Designing a minibinder for a DNA repair protein MmcB-related protein

Target sequence (possibly one domain of the protein): MNASLGPAANRIALDDPLTDGRQSETALKVWRGAARLLRSLDFACLSEVVLASGRRADLLALGPRHELVIVEVKSSVADLRADSKWPDYRLHCDRLYFATHPGVPAEIFPDDAGLILADGFGAEILRDAPEHRLTAATRKALTLRFARHAALRLHDLADPDGRRVVDGL

Starting binder: MELTEEQIEIIESFLRVVEKANRKARRKGDDEEFREKVRRLARRVARYLELEGENLEEFERLVEEALESDED

Here is the predicted structure of the unmutated complex.
């Protein structure tokens, strides 16, 4: 029997009408486009990974040569303006990209990060990210964190009741 | 082109980023793959802005001009 790994485990069901449902939907489209692009480049992607600093990366991607890439989704000008601490992400990746959609002026994004333009159909890299290679120790720790997040999420998909039982203990 | 100020800002912002990225790509050698990528990006921008007719043609011309810059 095939265990369903379909969209039923989607963690992005958000409060739509009372906050900013259009921006939430737009952010999801941007994330999906960026993730599809990275997948086509042979990266494995995870959403919402908690880093050692405690910050949550919108997208963490692991490449076939141990590359680690973070993509931060900014779906509006206000979204970008509100994040003054984005440089902290450099400590946790080899390359940092912002991902946005065509409705946000591209020039407002910092020149010293990469830029991905995405929509509901796909994405492209408009500006390559500079490389800030991680130390071996940081790479090892982050790769382990990636692997643990992936395994726990796969387990949750394969045995949804198992997580509920553990959380109830 | 009867575009809003916001649409013009999006277009001009995109073109300025393309021009800068093109200068970097040219320093690494001629990169037709980069130019094709920019054309795909431009189509996404044009689709979002719903550019048609003369507005679309002018935008496409500006994109090609940005890709063919001799200022390097």
């Amino acid at each position: 029997m095939n265990a369903s790994l379909g969209p039923a485990a989607n963690r992005i069901a958000l409060d739509d009408p009372l906050t900013d449902g259009r921006q939430s939907e737009t952010a999801l489209k941007v994330w999906r486009g960026a993730a599809r692009l990275l997948r086509s480049l042979d990266f494995a992607c995870l959403s919402e990974v908690v880093l050692a600093s405690g910050r949550r990366a919108d997208l963490l991607a692991l490449g076939p040569r141990h590359e680690l890439v973070i993509v931060e989704v900014k779906s509006s000008v206000a979204d970008l303006r509100a994040d003054s601490k984005w440089p902290d992400y450099r400590l946790h990746c080899d390359r940092l990209y912002f991902a946005t959609h065509p409705g946000v002026p591209a020039e407002i994004f910092p020149d010293d990060a990469g830029l991905i333009l995405a929509d509901g159909f796909g994405a492209e890299i408009l500006r390559d990210a500079p490389e800030h290679r991680l130390t071996a120790a940081t790479r090892k720790a982050l790769t382990l964190r990636f692997a643990r997040h992936a395994a726990l999420r796969l387990h949750d998909l394969a045995d949804p009741d198992g997580r509920r039982v553990v959380d109830g203990l | 082109m009867e575009l809003t100020e916001e649409q013009i800002e999006i277009i001009e912002s995109f073109l300025r980023v393309v021009e800068k990225a093109n200068r970097k790509a040219r320093r690494k050698g001629d990169d037709e793959e980069f130019r094709e990528k920019v054309r795909r990006l431009a189509r996404r921008v044009a689709r979002y802005l719903e550019l048609e007719g003369e507005n679309l043609e002018e935008f496409e011309r500006l994109v090609e001009e940005a890709l063919e810059s001799d200022e390097d």

All structures and binding effects described here were computed, and would need experiments to confirm them.

Trial 1. In silico, the S13G variant's affinity fell below that of the starting design, the current lead. S13, in the binder's first helix, had rested against target P105 and hydrogen-bonded to the backbone of A106 and E107. Glycine, lacking a hydroxyl, only grazed the latter pair, so the lost bonds probably mattered.

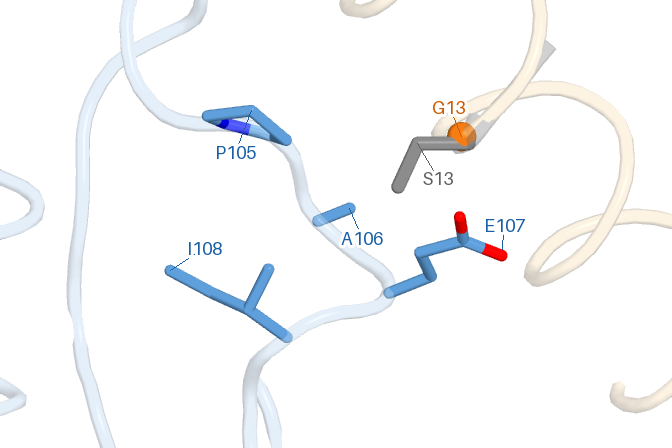
S13G beside target P105, A106 and E107, with the old side chain gray, the new one orange and target residues blue. These views use one predicted model apiece and draw its polar contacts as dashes; the discussion ignores those that don't recur across predictions.

Trial 2. When R44N was applied, contact with the target was predicted to weaken. From the second helix, R44 had formed a salt bridge with target D119 and a hydrogen bond to the G122 backbone. The shorter, neutral asparagine made neither, suggesting that this site needed reach and positive charge.

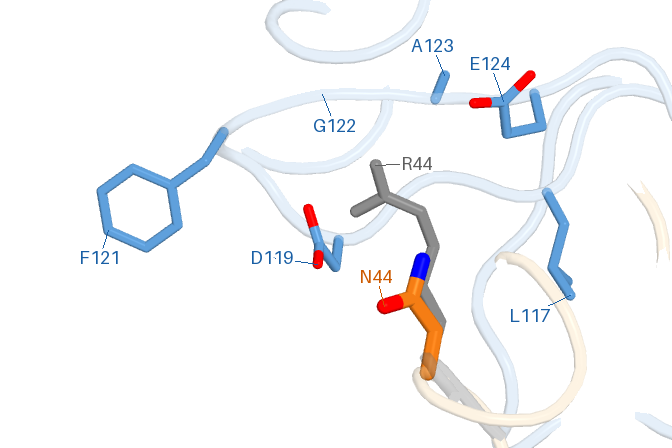
R44N near target D119 and G122.

Trial 3. Introduced together, K37L and L41R were a large setback for predicted binding. In the second helix, K37 had hydrogen-bonded to the backbone of target I125, while L41 lay against L117, E124 and L126. The variant could not be placed reliably on the target. Removing a hydrogen-bond donor or putting charge among leucines could each have been responsible.

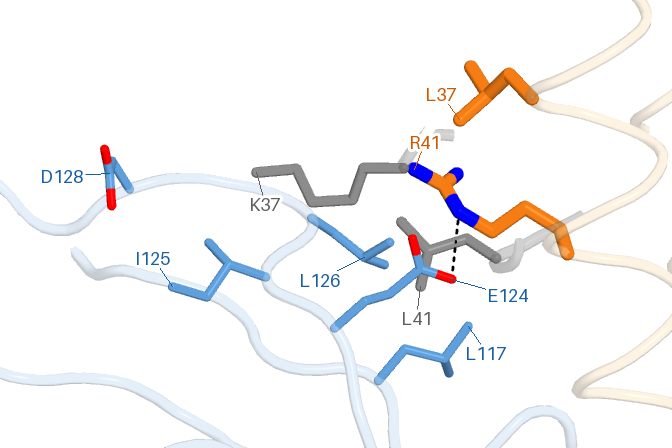
K37L and L41R with target L117, E124, I125 and L126.

Trial 4. With E9D and Y48K included, the binder was expected to track the current lead closely. D9, in the first helix, still touched target P105, and K48, in the second, met P102 and G103 as the tyrosine had. The aromatic ring seemed dispensable, although the two edits could have offset each other.

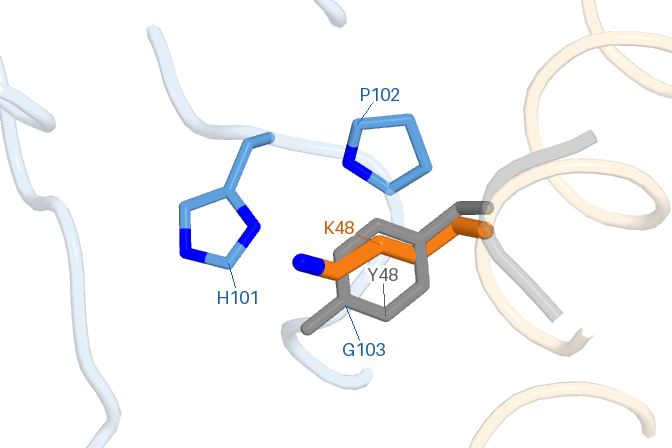
Y48K beside target P102 and G103.

Trial 5. The K37F variant's computed affinity declined relative to the current lead. Phenylalanine lay against target E124 and L126 but could not donate lysine's hydrogen bond to the I125 backbone. Binder S13 also lost its bond to A106. New contacts, including a salt bridge from binder R44 to E124, apparently did not compensate.

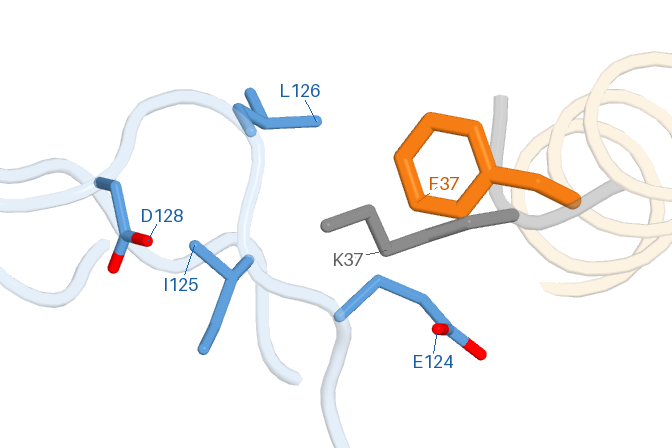
K37F with target E124, I125 and L126.

Trial 6. With V17I applied, modelled binding weakened. Isoleucine touched the same target residues as this first-helix valine, A106, E107 and L126, but binder F14 lost contact with L126 and binder K37 no longer nestled against I125. The extra carbon may have crowded an already snug fit.

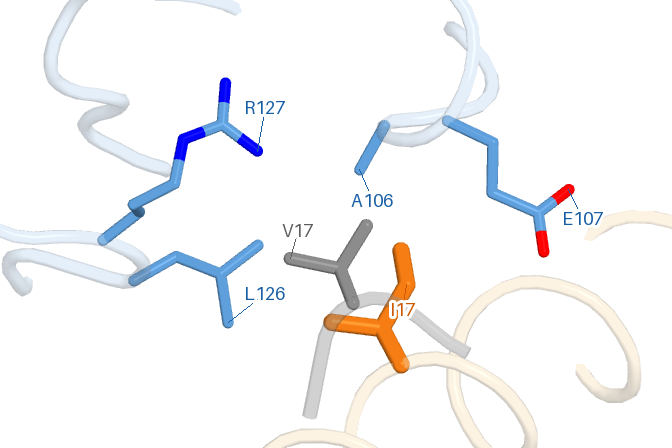
V17I among target A106, E107 and L126.

Trial 7. The edit I10Y was a major setback for predicted binding. I10, in the first helix, had sat against target G103. Tyrosine instead met P102, V104 and P105, while binder E9 and K37 lost packing contacts. Although it touched more of the loop, the bulky ring may have disturbed how both helices sat.

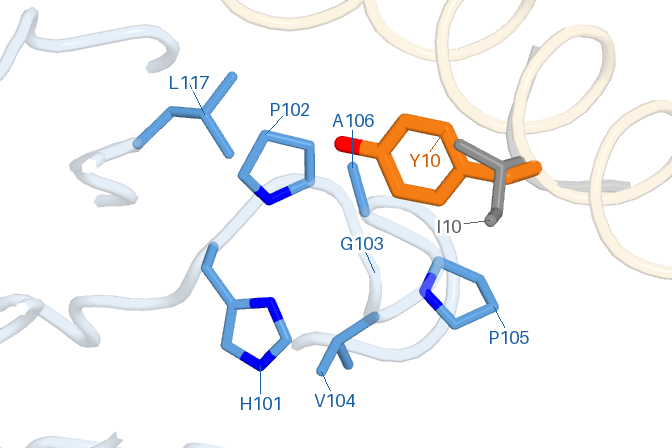
I10Y beside the target segment from P102 to P105.

Trial 8. Carrying I10Q and K37H, the binder was expected to underperform the current lead. Q10 hydrogen-bonded to the backbone of target G103, and H37 kept the I125 backbone bond while adding a hydrogen bond to E124. Burying polar groups carries a cost in displaced water, which may have outweighed these gains, but neither edit could be blamed alone.

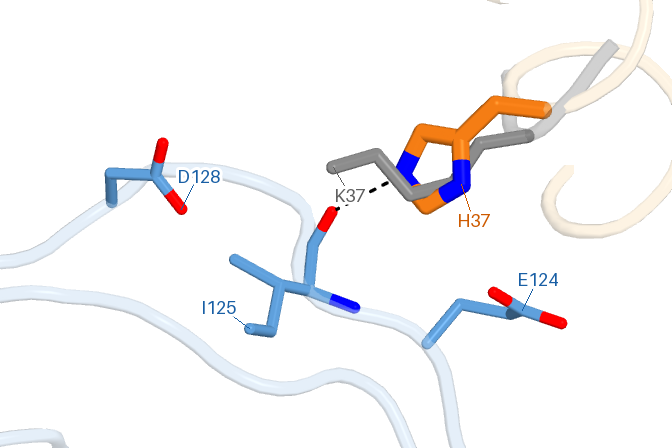
K37H near target E124 and I125.

Trial 9. In silico, the S13T variant bound less well than the current lead. Threonine touched target P105 and E107 but, despite its hydroxyl, lost serine's backbone hydrogen bonds. Its added methyl group may have prevented the necessary geometry. Together with the glycine result, this suggested that both the hydroxyl and a small size mattered.

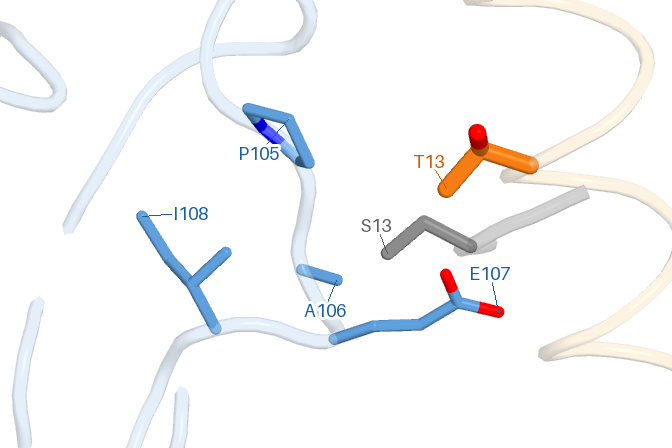
S13T with target P105, A106 and E107.

Trial 10. When Y48A was applied, binding was predicted to strengthen, and this variant became the current lead. Alanine kept contact with target P102 and gave up G103, while binder I10 gained contact with P105 and binder R44 with P102. A small side chain may have let the helices settle against this loop better than tyrosine or lysine did.

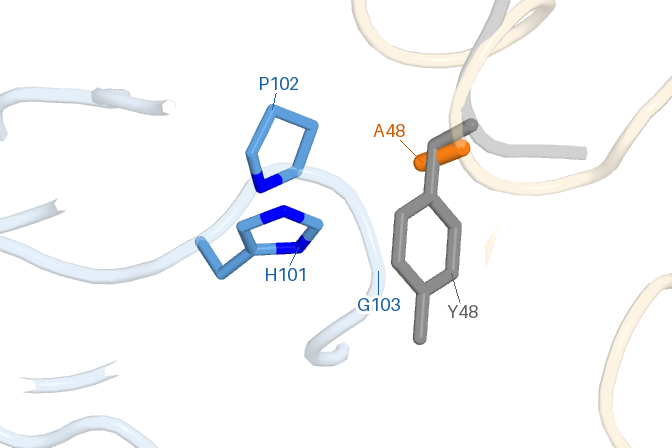
Y48A beside target H101, P102 and G103.

Trial 11. Introduced into the current lead, V45A was unfavorable for computed binding. V45, in the second helix, had leaned on target P102, which alanine scarcely reached. Neighboring R44 lost both its P102 contact and its bond to the G122 backbone. Valine's bulk therefore seemed to support the surrounding interface.

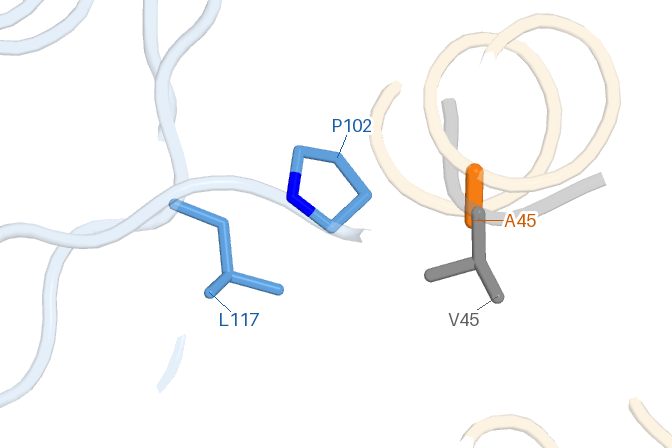
V45A near target P102 and L117.

Trial 12. With S13N included, the binder was expected to fall far short of the current lead. No dependable binding arrangement emerged, so asparagine's contacts were unknown. Its amide can form hydrogen bonds, but was plausibly too large for the space serine occupied beside the backbone of target A106 and E107.

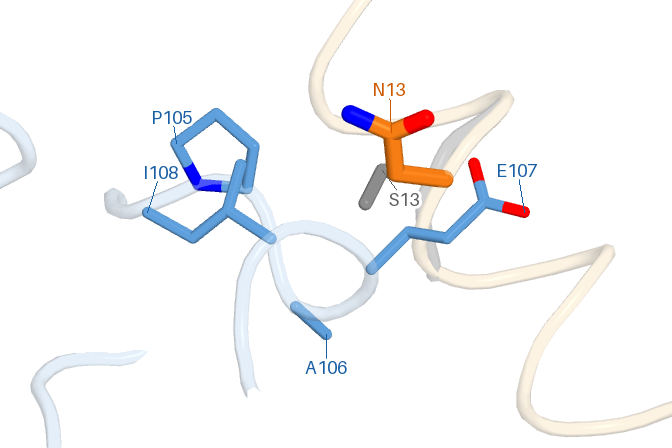
S13N overlaid on the earlier design's pose, beside target P105, A106 and E107.

Trial 13. The K37R variant's modelled affinity improved over the current lead, which it replaced. Arginine retained the contact with target E124 and the hydrogen bond to the I125 backbone, and added no new partner, so the contacts did not explain the gain. Unlike leucine, phenylalanine or histidine, it preserved a long, positively charged side chain beside an acidic surface.

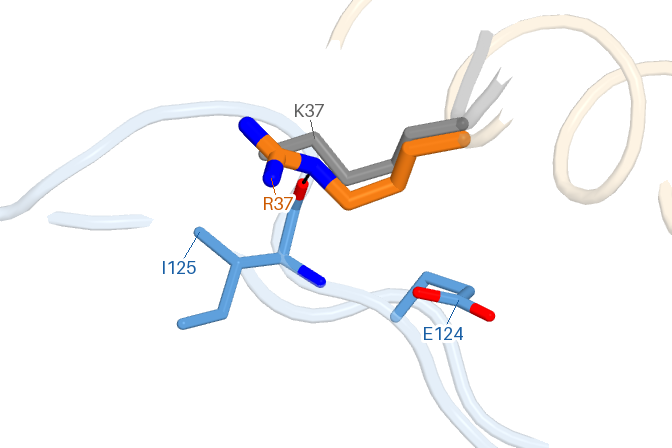
K37R beside target E124 and I125.

Trial 14. When A21G and K28R were applied, predicted binding stayed about the same, and neither edit was kept. In the first helix, glycine gave up alanine's faint contact with target L126, while R28 formed a salt bridge with D128 where lysine had lacked a steady partner. The bridge may have been worth little, or been offset by glycine's tendency to loosen helices.

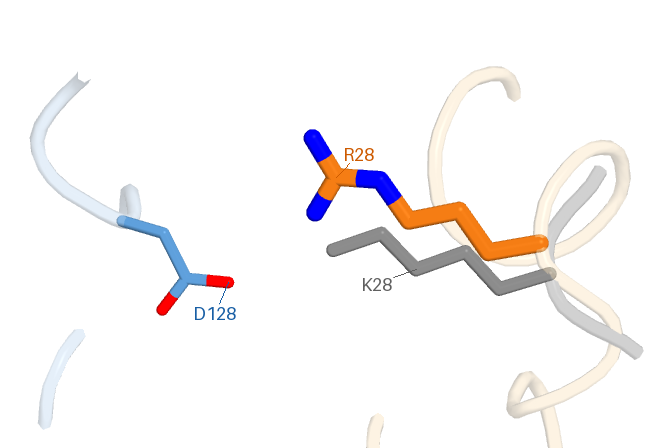
K28R with target D128.

Trial 15. The edit R44E was a severe setback for computed binding, and left the binder's position on the target uncertain. Arginine had paired with target D119 and bonded to the G122 backbone. Glutamate would bring negative charge near D119 and E124, so repulsion could explain why it fared worse than neutral asparagine had.

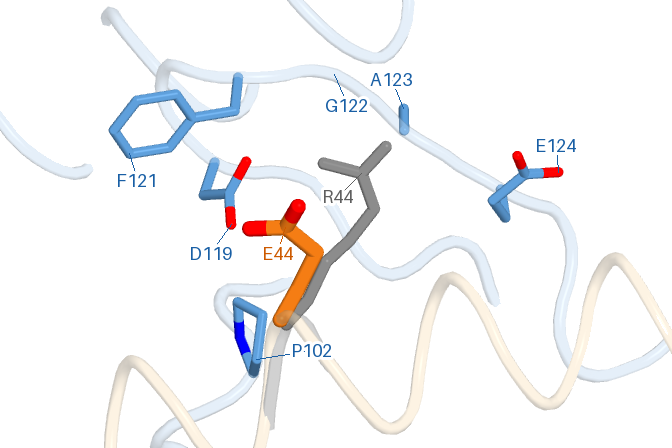
R44E overlaid on the earlier design's pose, near target D119, G122 and E124.

Trial 16. Carrying K28H, the binder was expected to perform much like the current lead, and the edit was not kept. Neither lysine nor histidine held a steady contact with the target, consistent with a peripheral position that tolerated change.

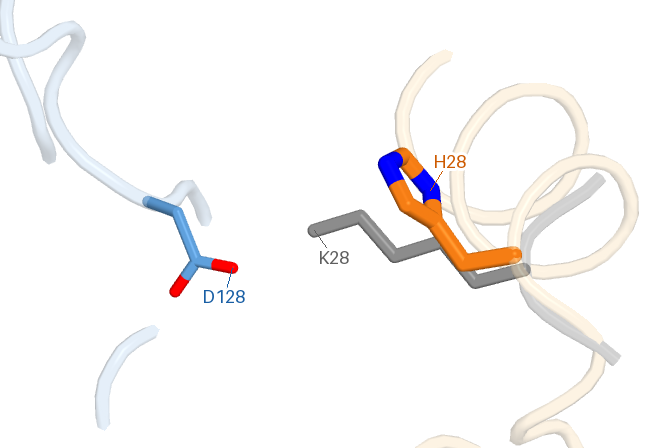
K28H with target D128.

Trial 17. In silico, the affinity of the variant with R40W and R44A dropped far below the current lead's. These second-helix arginines had formed salt bridges with target E124 and D119, respectively, and without them no trustworthy complex was obtained. Earlier results made the loss of R44 a likely contributor, but the effect of W40 could not be separated.

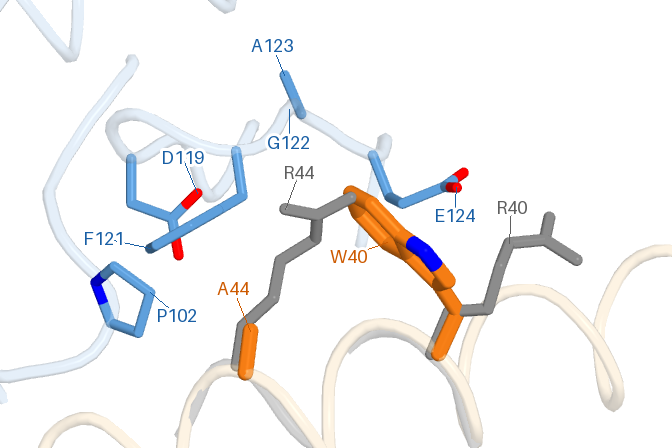
R40W and R44A overlaid on the earlier design's pose, near target D119, G122 and E124.

Trial 18. When A21E and F34Y were applied, binding was predicted to strengthen, and the variant became the current lead. Both original residues had only brushed target L126. E21 now lay against R127, without a salt bridge, and the hydroxyl of Y34, in the second helix, bonded to the L126 backbone. Binder R37 also gained a salt bridge with D128. Any of these contacts might have helped, and the credit belonged to the edits jointly.

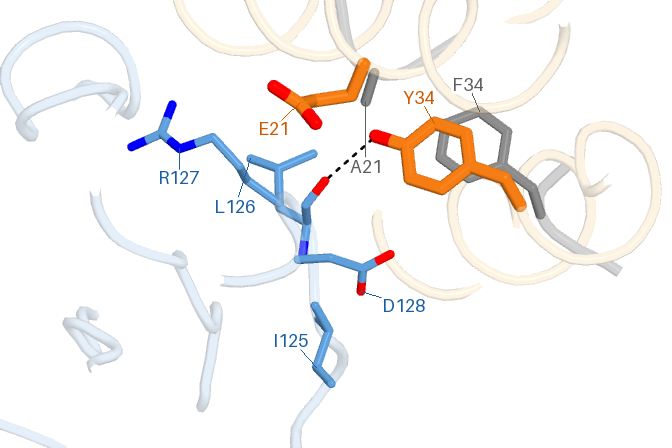
A21E and F34Y with target L126, R127 and D128.

The best design overall carried Y48A, K37R, A21E and F34Y. It had a confidently modelled interface and was predicted to bind far better than the starting design.

Final binder: MELTEEQIEIIESFLRVVEKENRKARRKGDDEEYRERVRRLARRVARALELEGENLEEFERLVEEALESDED

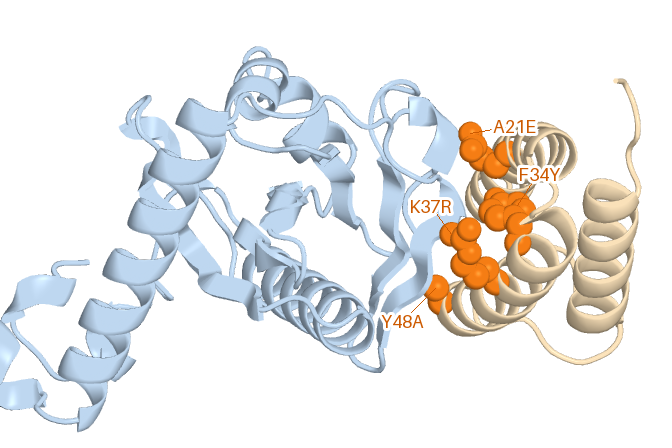
The final complex, with the target pale blue, the binder pale orange and side chains that differ from the start as orange spheres.

For this target, the predictions favor a close fit against the P102 to E107 segment. That means serine at binder position 13 to bond with the A106 and E107 backbone, modest nonpolar side chains at I10, V17 and V45, and a small one at 48. In the model, binder F14 and L41 cover target L117 and L126, although neither was varied alone.

The predictions also favor long, positive side chains facing the target's acidic residues, especially binder R44 for D119 and the G122 backbone, and R37 for the I125 backbone and D128. Binder R16, K20, R40 and R47 supply further salt bridges, whose individual value was not isolated. E21 and Y34 are favored as a pair, while position 28 appears tolerant. The changes to avoid are extra bulk at 10 or 17, glycine or larger residues at 13, a smaller residue at 45, and loss of positive charge at 37 or 44, above all its reversal at 44.